# Side-chain changes in a minibinder against a bacterial Asn/Gln amidotransferase domain-containing protein

The target is a bacterial Asn/Gln amidotransferase domain-containing protein, possibly a single domain of it. The binder is a 93-residue helical minibinder.

Target sequence: MNLVDRLTADMKTAMKNGDKLALSVIRMMRSEIKYAEISKGSPLTEEDVLEVLSRECKKRRDSIEEYTKGNRQDIAAQLEKEVEIISTYLPKQLTKEEIQSIIDEAIRETQVSSVKEMGKLMAYIMPKVKGKADGKLVNQLVKEKLSN

Starting binder sequence: MSRKEFIEIILPQEASAEKAMNKFGKKQKKKGDEDNLEKLKPIRKKFKAAVKKLKSLDLPDGEYPESSPQYKAARSIFFELNDVRSEVILLED

Predicted structure:
């Protein structure tokens, strides 16, 4: 079952179960996918659908950060719930520990030892984390690793 | 995004939503399913409201970035029309 079919089936299940939040999030995702399809002018691949959902997830994570800084934990908490739902349709995301392990391997393989060479290190890391981790978090962890 | 691009996205979606409602309504009328015909009424109201917003939409020629109020207004109408289609899907089963 592809993602679009799964989303439609899950929309019906959410309605049956009275799960208003899941229903709302799924309807939004279906709309974003339809918008992207029409904008592209041709059918979306499964990879295109994943990119749409990943983008919606990232938008919410960025907003959570902003609302948290603005002491709006109520809004941030709601967005966290939405992220949880969207995330069930995405490939498993790397944990902080898994990202750090990739960074350690990259340092060992490239022999990069300073922030001056961070671009070389990031070029090695990015293919391994693309679609599985927030690029902002990866950059932060690399900087922390190289600053010690 | 230009006015032409927005029109090319929104008008097919309006037609698709209207077609979906009308097809479902004809099917339920044939079956004598009065409960589903009654459930369709608020969906038709949603559609009419979205069309009214579309007729009021002021998009002079130009480019509209995603941050602009014009882009946001047009996109909201598109989502309202797509929501009509989703509500019909939910009634079909």
């Amino acid at each position: 079952m592809n993602l679009v079919d799964r989303l439609t089936a899950d929309m019906k299940t959410a309605m049956k179960n009275g799960d208003k939040l899941a229903l709302s999030v799924i309807r939004m995702m279906r709309s974003e996918i339809k918008y992207a399809e029409i904008s592209k002018g041709s059918p979306l691949t499964e990879e295109d659908v994943l990119e749409v959902l990943s983008r919606e997830c990232k938008k919410r994570r960025d907003s959570i950060e902003e609302y948290t800084k603005g002491n709006r934990q109520d809004i941030a908490a709601q967005l966290e719930k939405e992220v949880e739902i969207i995330s069930t349709y995405l490939p498993k995301q790397l944990t902080k520990e898994e990202i750090q392990s990739i960074i350690d391997e990259a340092i060992r393989e490239t022999q990069v030892s300073s922030v001056k060479e961070m671009g070389k290190l990031m070029a090695y890391i990015m293919p391994k984390v693309k679609g599985k981790a927030d690029g902002k978090l990866v950059n932060q962890l690399v900087k922390e690793k190289l600053s010690n | 995004m230009s006015r032409k691009e927005f029109i090319e996205i929104i008008l097919p979606q309006e037609a698709s939503a209207e077609k979906a409602m009308n097809k479902f309504g004809k099917k339920q009328k044939k079956k004598g399913d009065e409960d589903n015909l009654e459930k369709l009424k608020p969906i038709r109201k949603k559609f009419k409201a979205a069309v009214k917003k579309l007729k009021s939409l002021d998009l002079p020629d130009g480019e509209y970035p995603e941050s602009s109020p014009q882009y946001k207004a047009a996109r909201s109408i598109f989502f309202e029309l797509n929501d009509v289609r989703s509500e019909v899907i939910l009634l079909e089963d």

The site is helical. It runs from target M11, K12 and M15, through a polar stretch containing R27, R30, S31, E32 and K34, to Y35 and I38. The binder faces it mainly with helix 3.

All structures and binding effects described here are computed, and confirming them would take experiments. Each candidate is made from the current lead, the best design so far, and compared with it.

## 1. L90A

Binder L90, late in helix 3, rests against target M11, K12 and M15. Shortening it to alanine is expected to reduce affinity sharply. No reliable bound arrangement emerges, probably because a methyl group cannot cover the methionine patch as leucine does.

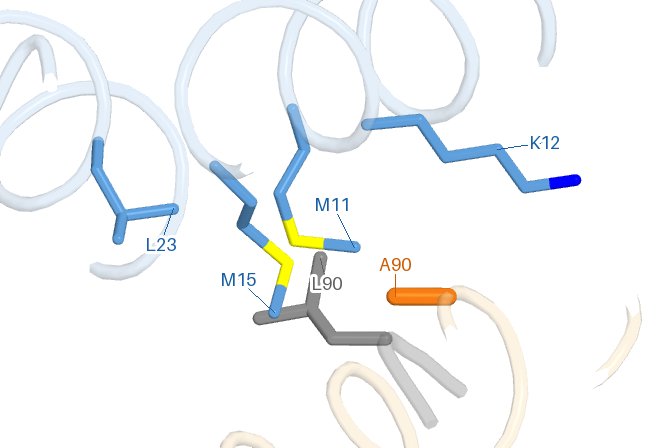
L90A beside target M11, K12, M15 and L23, with the old side chain in gray, the new one in orange and target residues in blue. Dashes in these pictures mark polar contacts in a single prediction; the description keeps to bonds found in a majority of the models.

## 2. F78Y

This change adds a hydroxyl to binder F78, a helix 3 ring lying against target K34, Y35 and I38. Computed binding goes down, and the binder's placement becomes uncertain. The hydroxyl may lose contact with water without finding a hydrogen-bond partner.

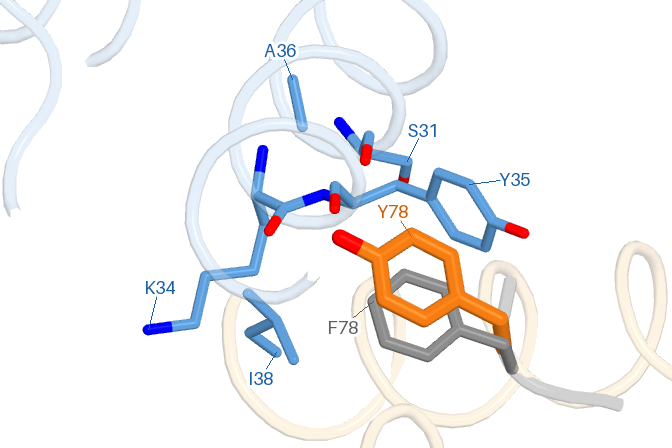
F78Y, overlaid on the earlier design's pose, with target K34, Y35 and I38.

## 3. V51I and L90A

V51I enlarges a helix 2 residue with no consistent target contact, while L90A again trims the leucine on target M11, K12 and M15. The pair gives a large predicted loss, with no well-defined complex. L90A alone is enough for such a result, and V51I shows no sign of compensating.

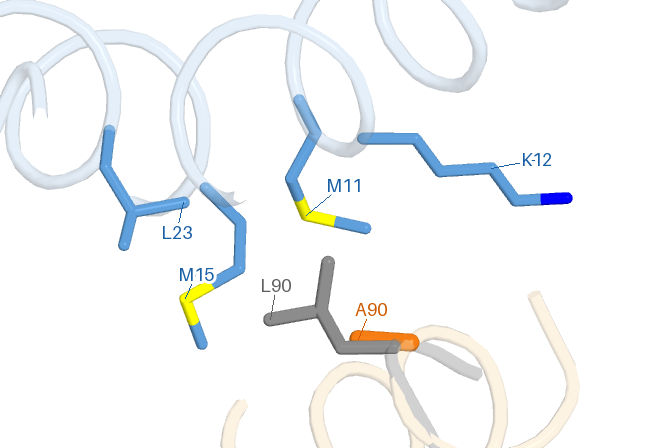
L90A, superimposed on the earlier design's pose, near target M11, K12, M15 and L23.

## 4. E87D and I89L

In helix 3, E87D shortens an acid that forms a salt bridge with target R27, and I89L reshapes a side chain touching target M11. Together they are expected to enhance affinity, and this candidate becomes the current lead.

D87 keeps the bridge, L89 only grazes target K12 and R30, and binder R75 now leans on target Y35. A shorter acid may hold the bridge with less flexibility, and leucine generally suits a helix better than isoleucine, but neither change can be credited separately.

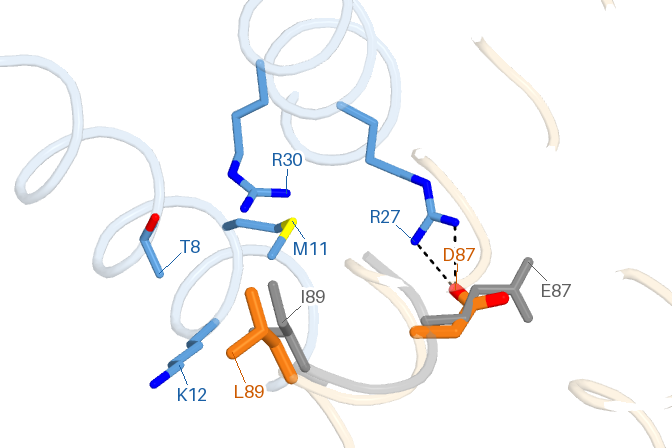
E87D and I89L with target T8, M11, K12, R27 and R30.

## 5. F78Y

Tyrosine is tried in the new lead, where binder F78 still meets target K34, Y35 and I38. The predicted loss is large this time, and the complex again cannot be modelled with confidence. Losses in both backgrounds suggest that this spot has little tolerance for a polar ring tip.

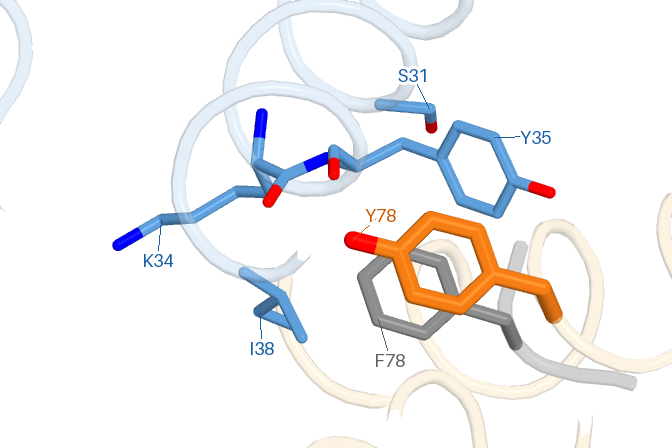
F78Y among target S31, K34, Y35 and I38.

## 6. R75K

Binder R75, in helix 3, forms a salt bridge with target E32 and touches Y35, but also lies near the target's positively charged K59. With lysine here, computed binding goes up, and the change is carried forward.

K75 has the same partners, including the nearby like charge, so the contacts do not explain the gain. Its smaller charged group may simply fit more easily.

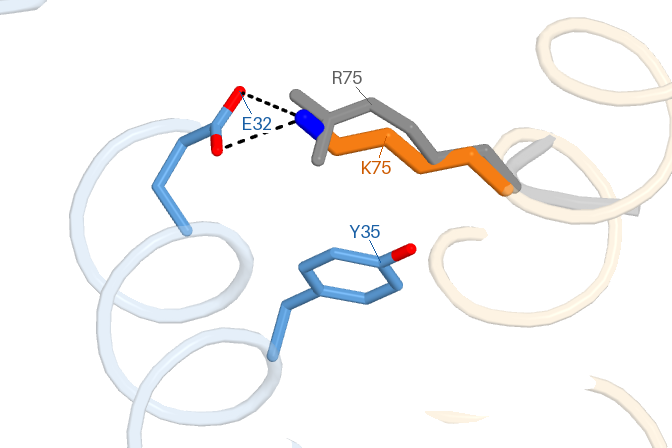
R75K next to target E32 and Y35.

## 7. F78E

Glutamate replaces the binder ring that covers target K34, Y35 and I38. A large predicted loss follows, leaving no dependable pose. Although an acid could in principle pair with K34, this position appears to need a nonpolar surface, consistent with the tyrosine results.

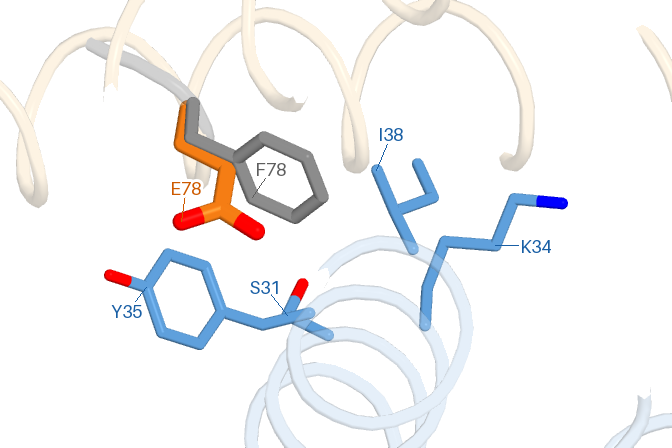
F78E, placed on the earlier design's pose, with target S31, K34, Y35 and I38.

## 8. D87W

This candidate puts tryptophan in place of binder D87, which pairs with target R27. The change is expected to reduce affinity greatly, and the bound position is unresolved. Both acids tried here bridge to the arginine, so lost charge is a likely cause, perhaps compounded by bulk.

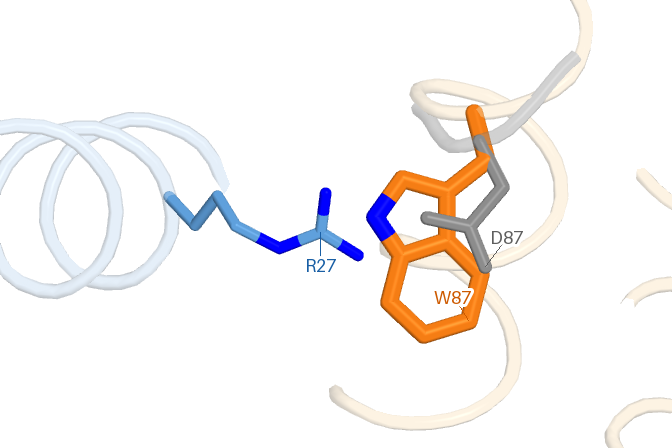
D87W, overlaid on the earlier design's pose, beside target R27.

## 9. F79N and L89R

Both changes make helix 3 more polar, replacing F79, which lies on target S31 and E32, and L89, which in the current lead contacts target K12. Computed binding falls.

N79 scarcely reaches S31, and R89 brings a positive charge near target R30. Binder Y71 loses its hydrogen bond to target Y35, and binder D93 leaves target K12. New contacts appear, from binder M1 to target Y35 and from binder E66 to target R55 and K59, but seem not to compensate. Lost aromatic packing, charge repulsion or both could be responsible.

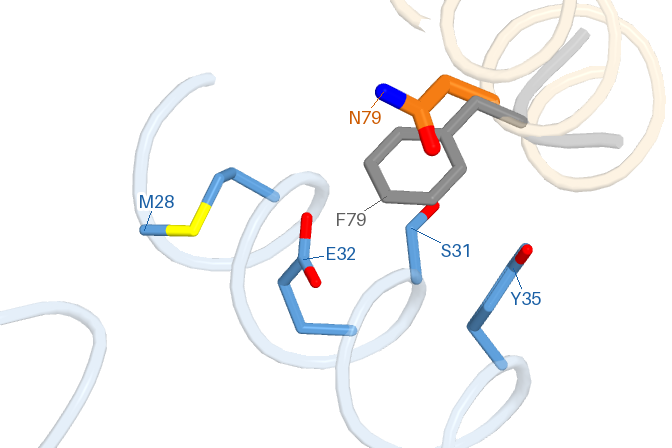
F79N with target M28, S31, E32 and Y35.

## 10. I9W

Binder I9 reaches from helix 1 to target Y35 and I38. Exchanging it for tryptophan produces a large predicted loss, and no convincing complex is found. The indole may be too big for the space that isoleucine fills.

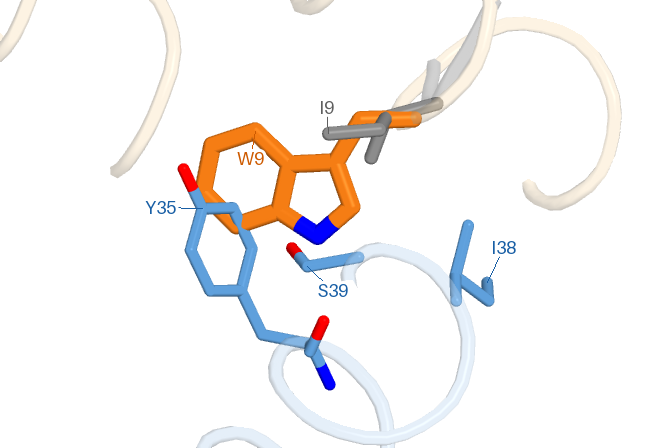
I9W, mapped onto the earlier design's pose, near target Y35, I38 and S39.

## 11. D83A

Binder D83 sits one helical turn from D87 and also forms a salt bridge with target R27. Alanine here is expected to reduce affinity. A83 makes only glancing contact with the arginine, which suggests that D87 alone cannot supply the attraction of the two acids together.

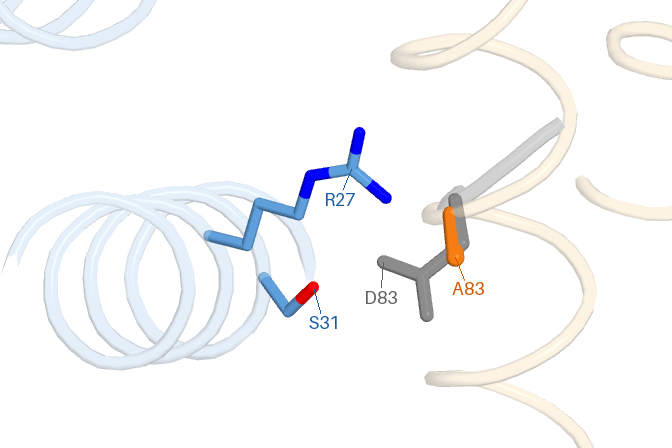
D83A beside target R27 and S31.

## 12. L89N and L90Y

Adjacent binder leucines change together: L89, against target K12, and L90, against target M11, K12 and M15. Computed binding drops steeply.

N89 has no lasting contact, and Y90 retains only M15. Binder S86 also comes away from target M11, and binder D93 from target K12. The end of helix 3 seems to lose its nonpolar fit, though the share due to each change is unknown.

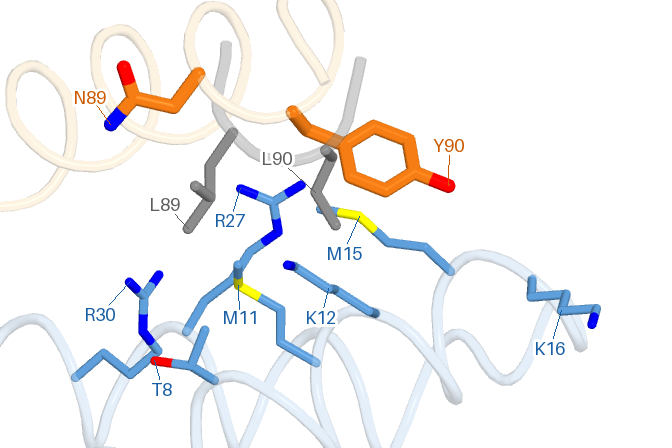
L89N and L90Y with target residues including M11, K12 and M15.

## 13. R85E

Binder R85, in helix 3, holds a positive charge close to target K34. Reversing it with glutamate brings a predicted gain, making this candidate the current lead.

E85 only brushes K34, so relief of repulsion is a likelier explanation than a strong new ion pair. Binder Q13 also gains a hydrogen bond to target K34, and binder E66 a salt bridge to target R55.

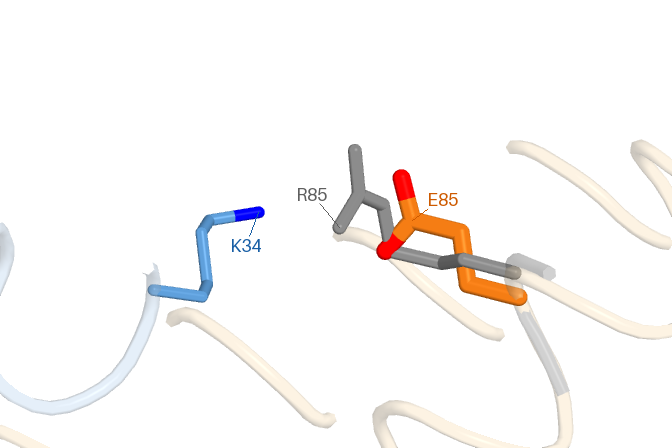
R85E next to target K34.

## 14. I9K and K75R

I9K charges the helix 1 residue that now touches target Y35, I38 and S39, while K75R restores arginine beside target E32, Y35 and K59. The result is a large predicted loss.

K9 keeps I38 and S39 but loses Y35, whereas R75 retains lysine's partners. Binder F79 gains contact with target Y35, and the bridge from binder E66 to target R55 disappears. Candidate 6 suggests that arginine costs something, and a charge against nonpolar I38 plausibly adds to it.

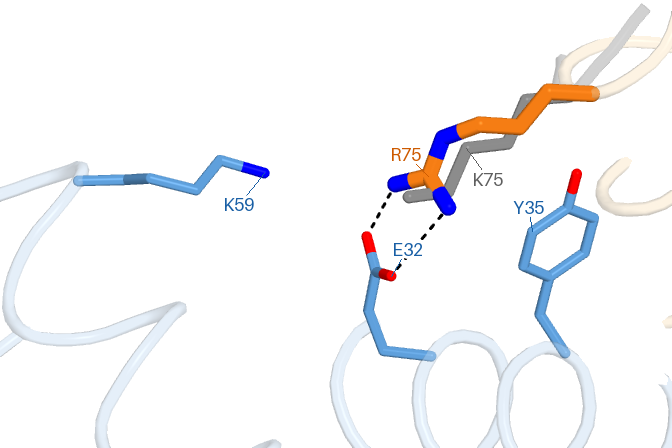
K75R with target E32, Y35 and K59.

## 15. Y71H

Histidine replaces binder Y71, a helix 3 residue hydrogen-bonded to target Y35. Computed binding is essentially unchanged, and the current lead keeps tyrosine. H71 also bonds to Y35, which may explain why the smaller ring is tolerated.

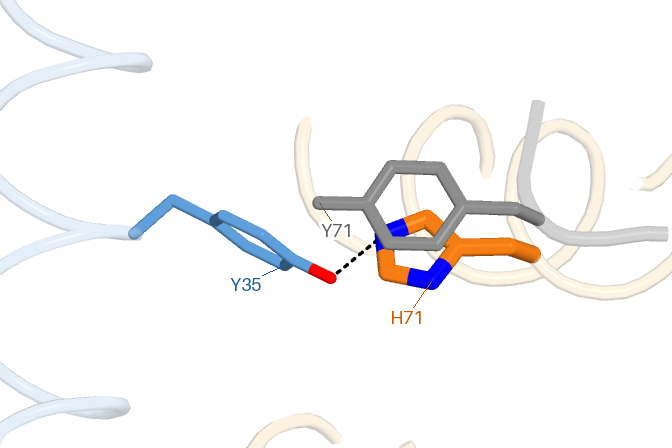
Y71H facing target Y35.

## 16. N82H

Binder N82, midway along helix 3, touches target S31 and hydrogen-bonds to it. Histidine is expected to enhance affinity, and the change joins the current lead.

H82 preserves the bond and spreads across target R30, S31 and K34, although binder Q13 loses its bond to K34. The ring probably helps by adding packing surface while still serving as a polar partner.

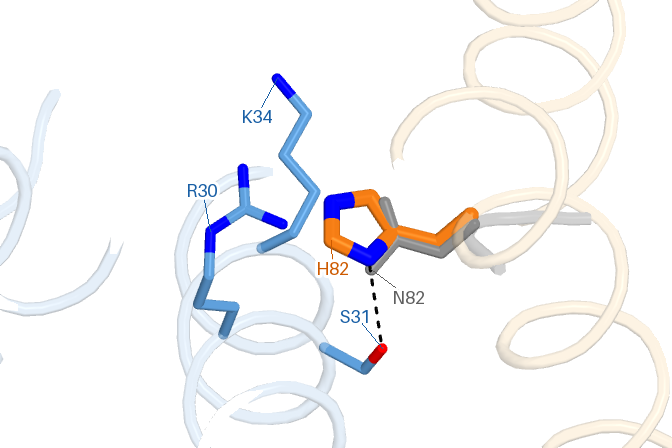
N82H among target R30, S31 and K34.

## 17. P12K

Binder P12, in helix 1, has no persistent contact with the target. Lysine here brings neither a clear predicted gain nor a loss, and is not retained.

The new lysine reaches target I38, binder F6 meets target Y35, and binder Q13 and S16 hydrogen-bond to target K34. These added contacts do not explain the level result, though exposed polar bonds often offer little advantage over bonds to water.

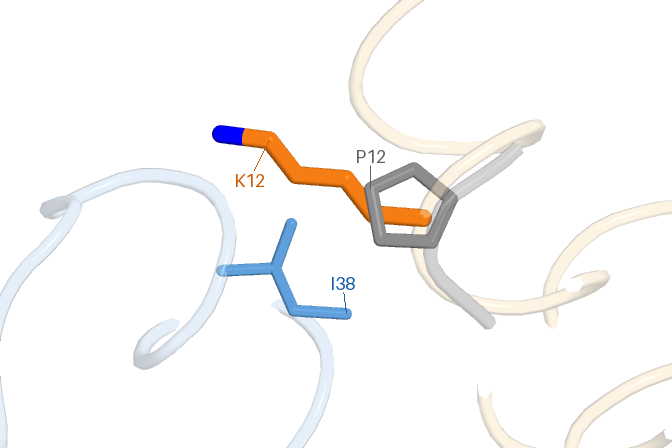
Binder change P12K near target I38.

## 18. Y71H

The change at binder Y71, still hydrogen-bonded to target Y35, is repeated with H82 present. Computed binding holds about steady, so the current lead stands. As before, H71 keeps the bond and binder F79 gains contact with Y35, suggesting that either polar ring can serve.

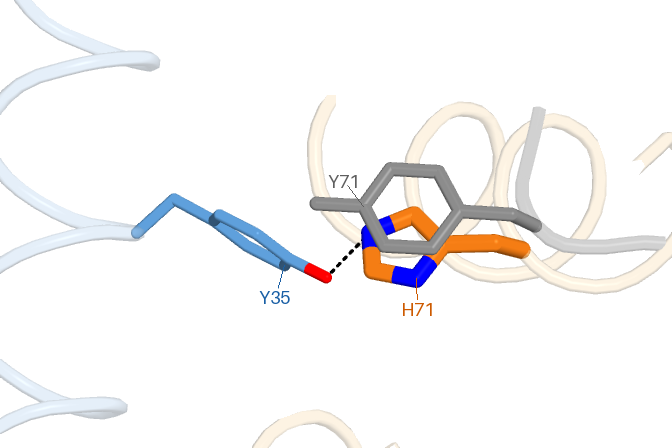
Y71H alongside target Y35.

## The overall best design and what the predictions favor

Candidate 16 is the best design overall. It carries R75K, N82H, R85E, E87D and I89L, and shows a large predicted gain over the start, with a confidently modelled interface.

Final binder sequence: MSRKEFIEIILPQEASAEKAMNKFGKKQKKKGDEDNLEKLKPIRKKFKAAVKKLKSLDLPDGEYPESSPQYKAAKSIFFELHDVESDVLLLED

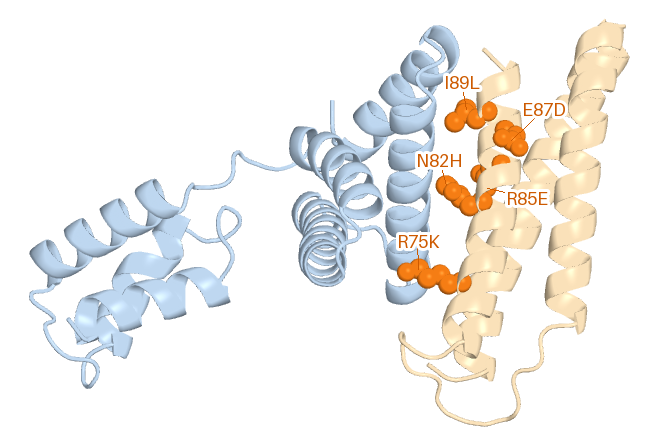
The whole final complex, with the target in pale blue, the binder in pale orange and side chains that differ from the start as orange spheres.

The predictions favor a binder helix with nonpolar anchors at both ends of the site. Binder L90 covers target M11, K12 and M15, with L89 alongside. At the other end, binder F78 and I9, the latter from helix 1, share target Y35 and I38. Between the anchors, binder F79 lies over target S31 and E32, though its contribution is never tested alone.

Across the polar middle, the predictions favor matched charges and hydrogen bonds. Acids at binder positions 83 and 87 engage target R27, lysine at 75 pairs with target E32, and glutamate is preferred to arginine at 85, near target K34. Histidine at binder position 82 combines packing with a bond to target S31, while position 71 accepts tyrosine or histidine.

The single changes predicted to weaken binding are a polar or charged group at binder position 78, alanine at 90, tryptophan at 9, and removal of either acid facing target R27. Polar replacements at binder positions 9, 79 and 89, and tyrosine at 90, also warrant caution, although that evidence comes only from paired changes.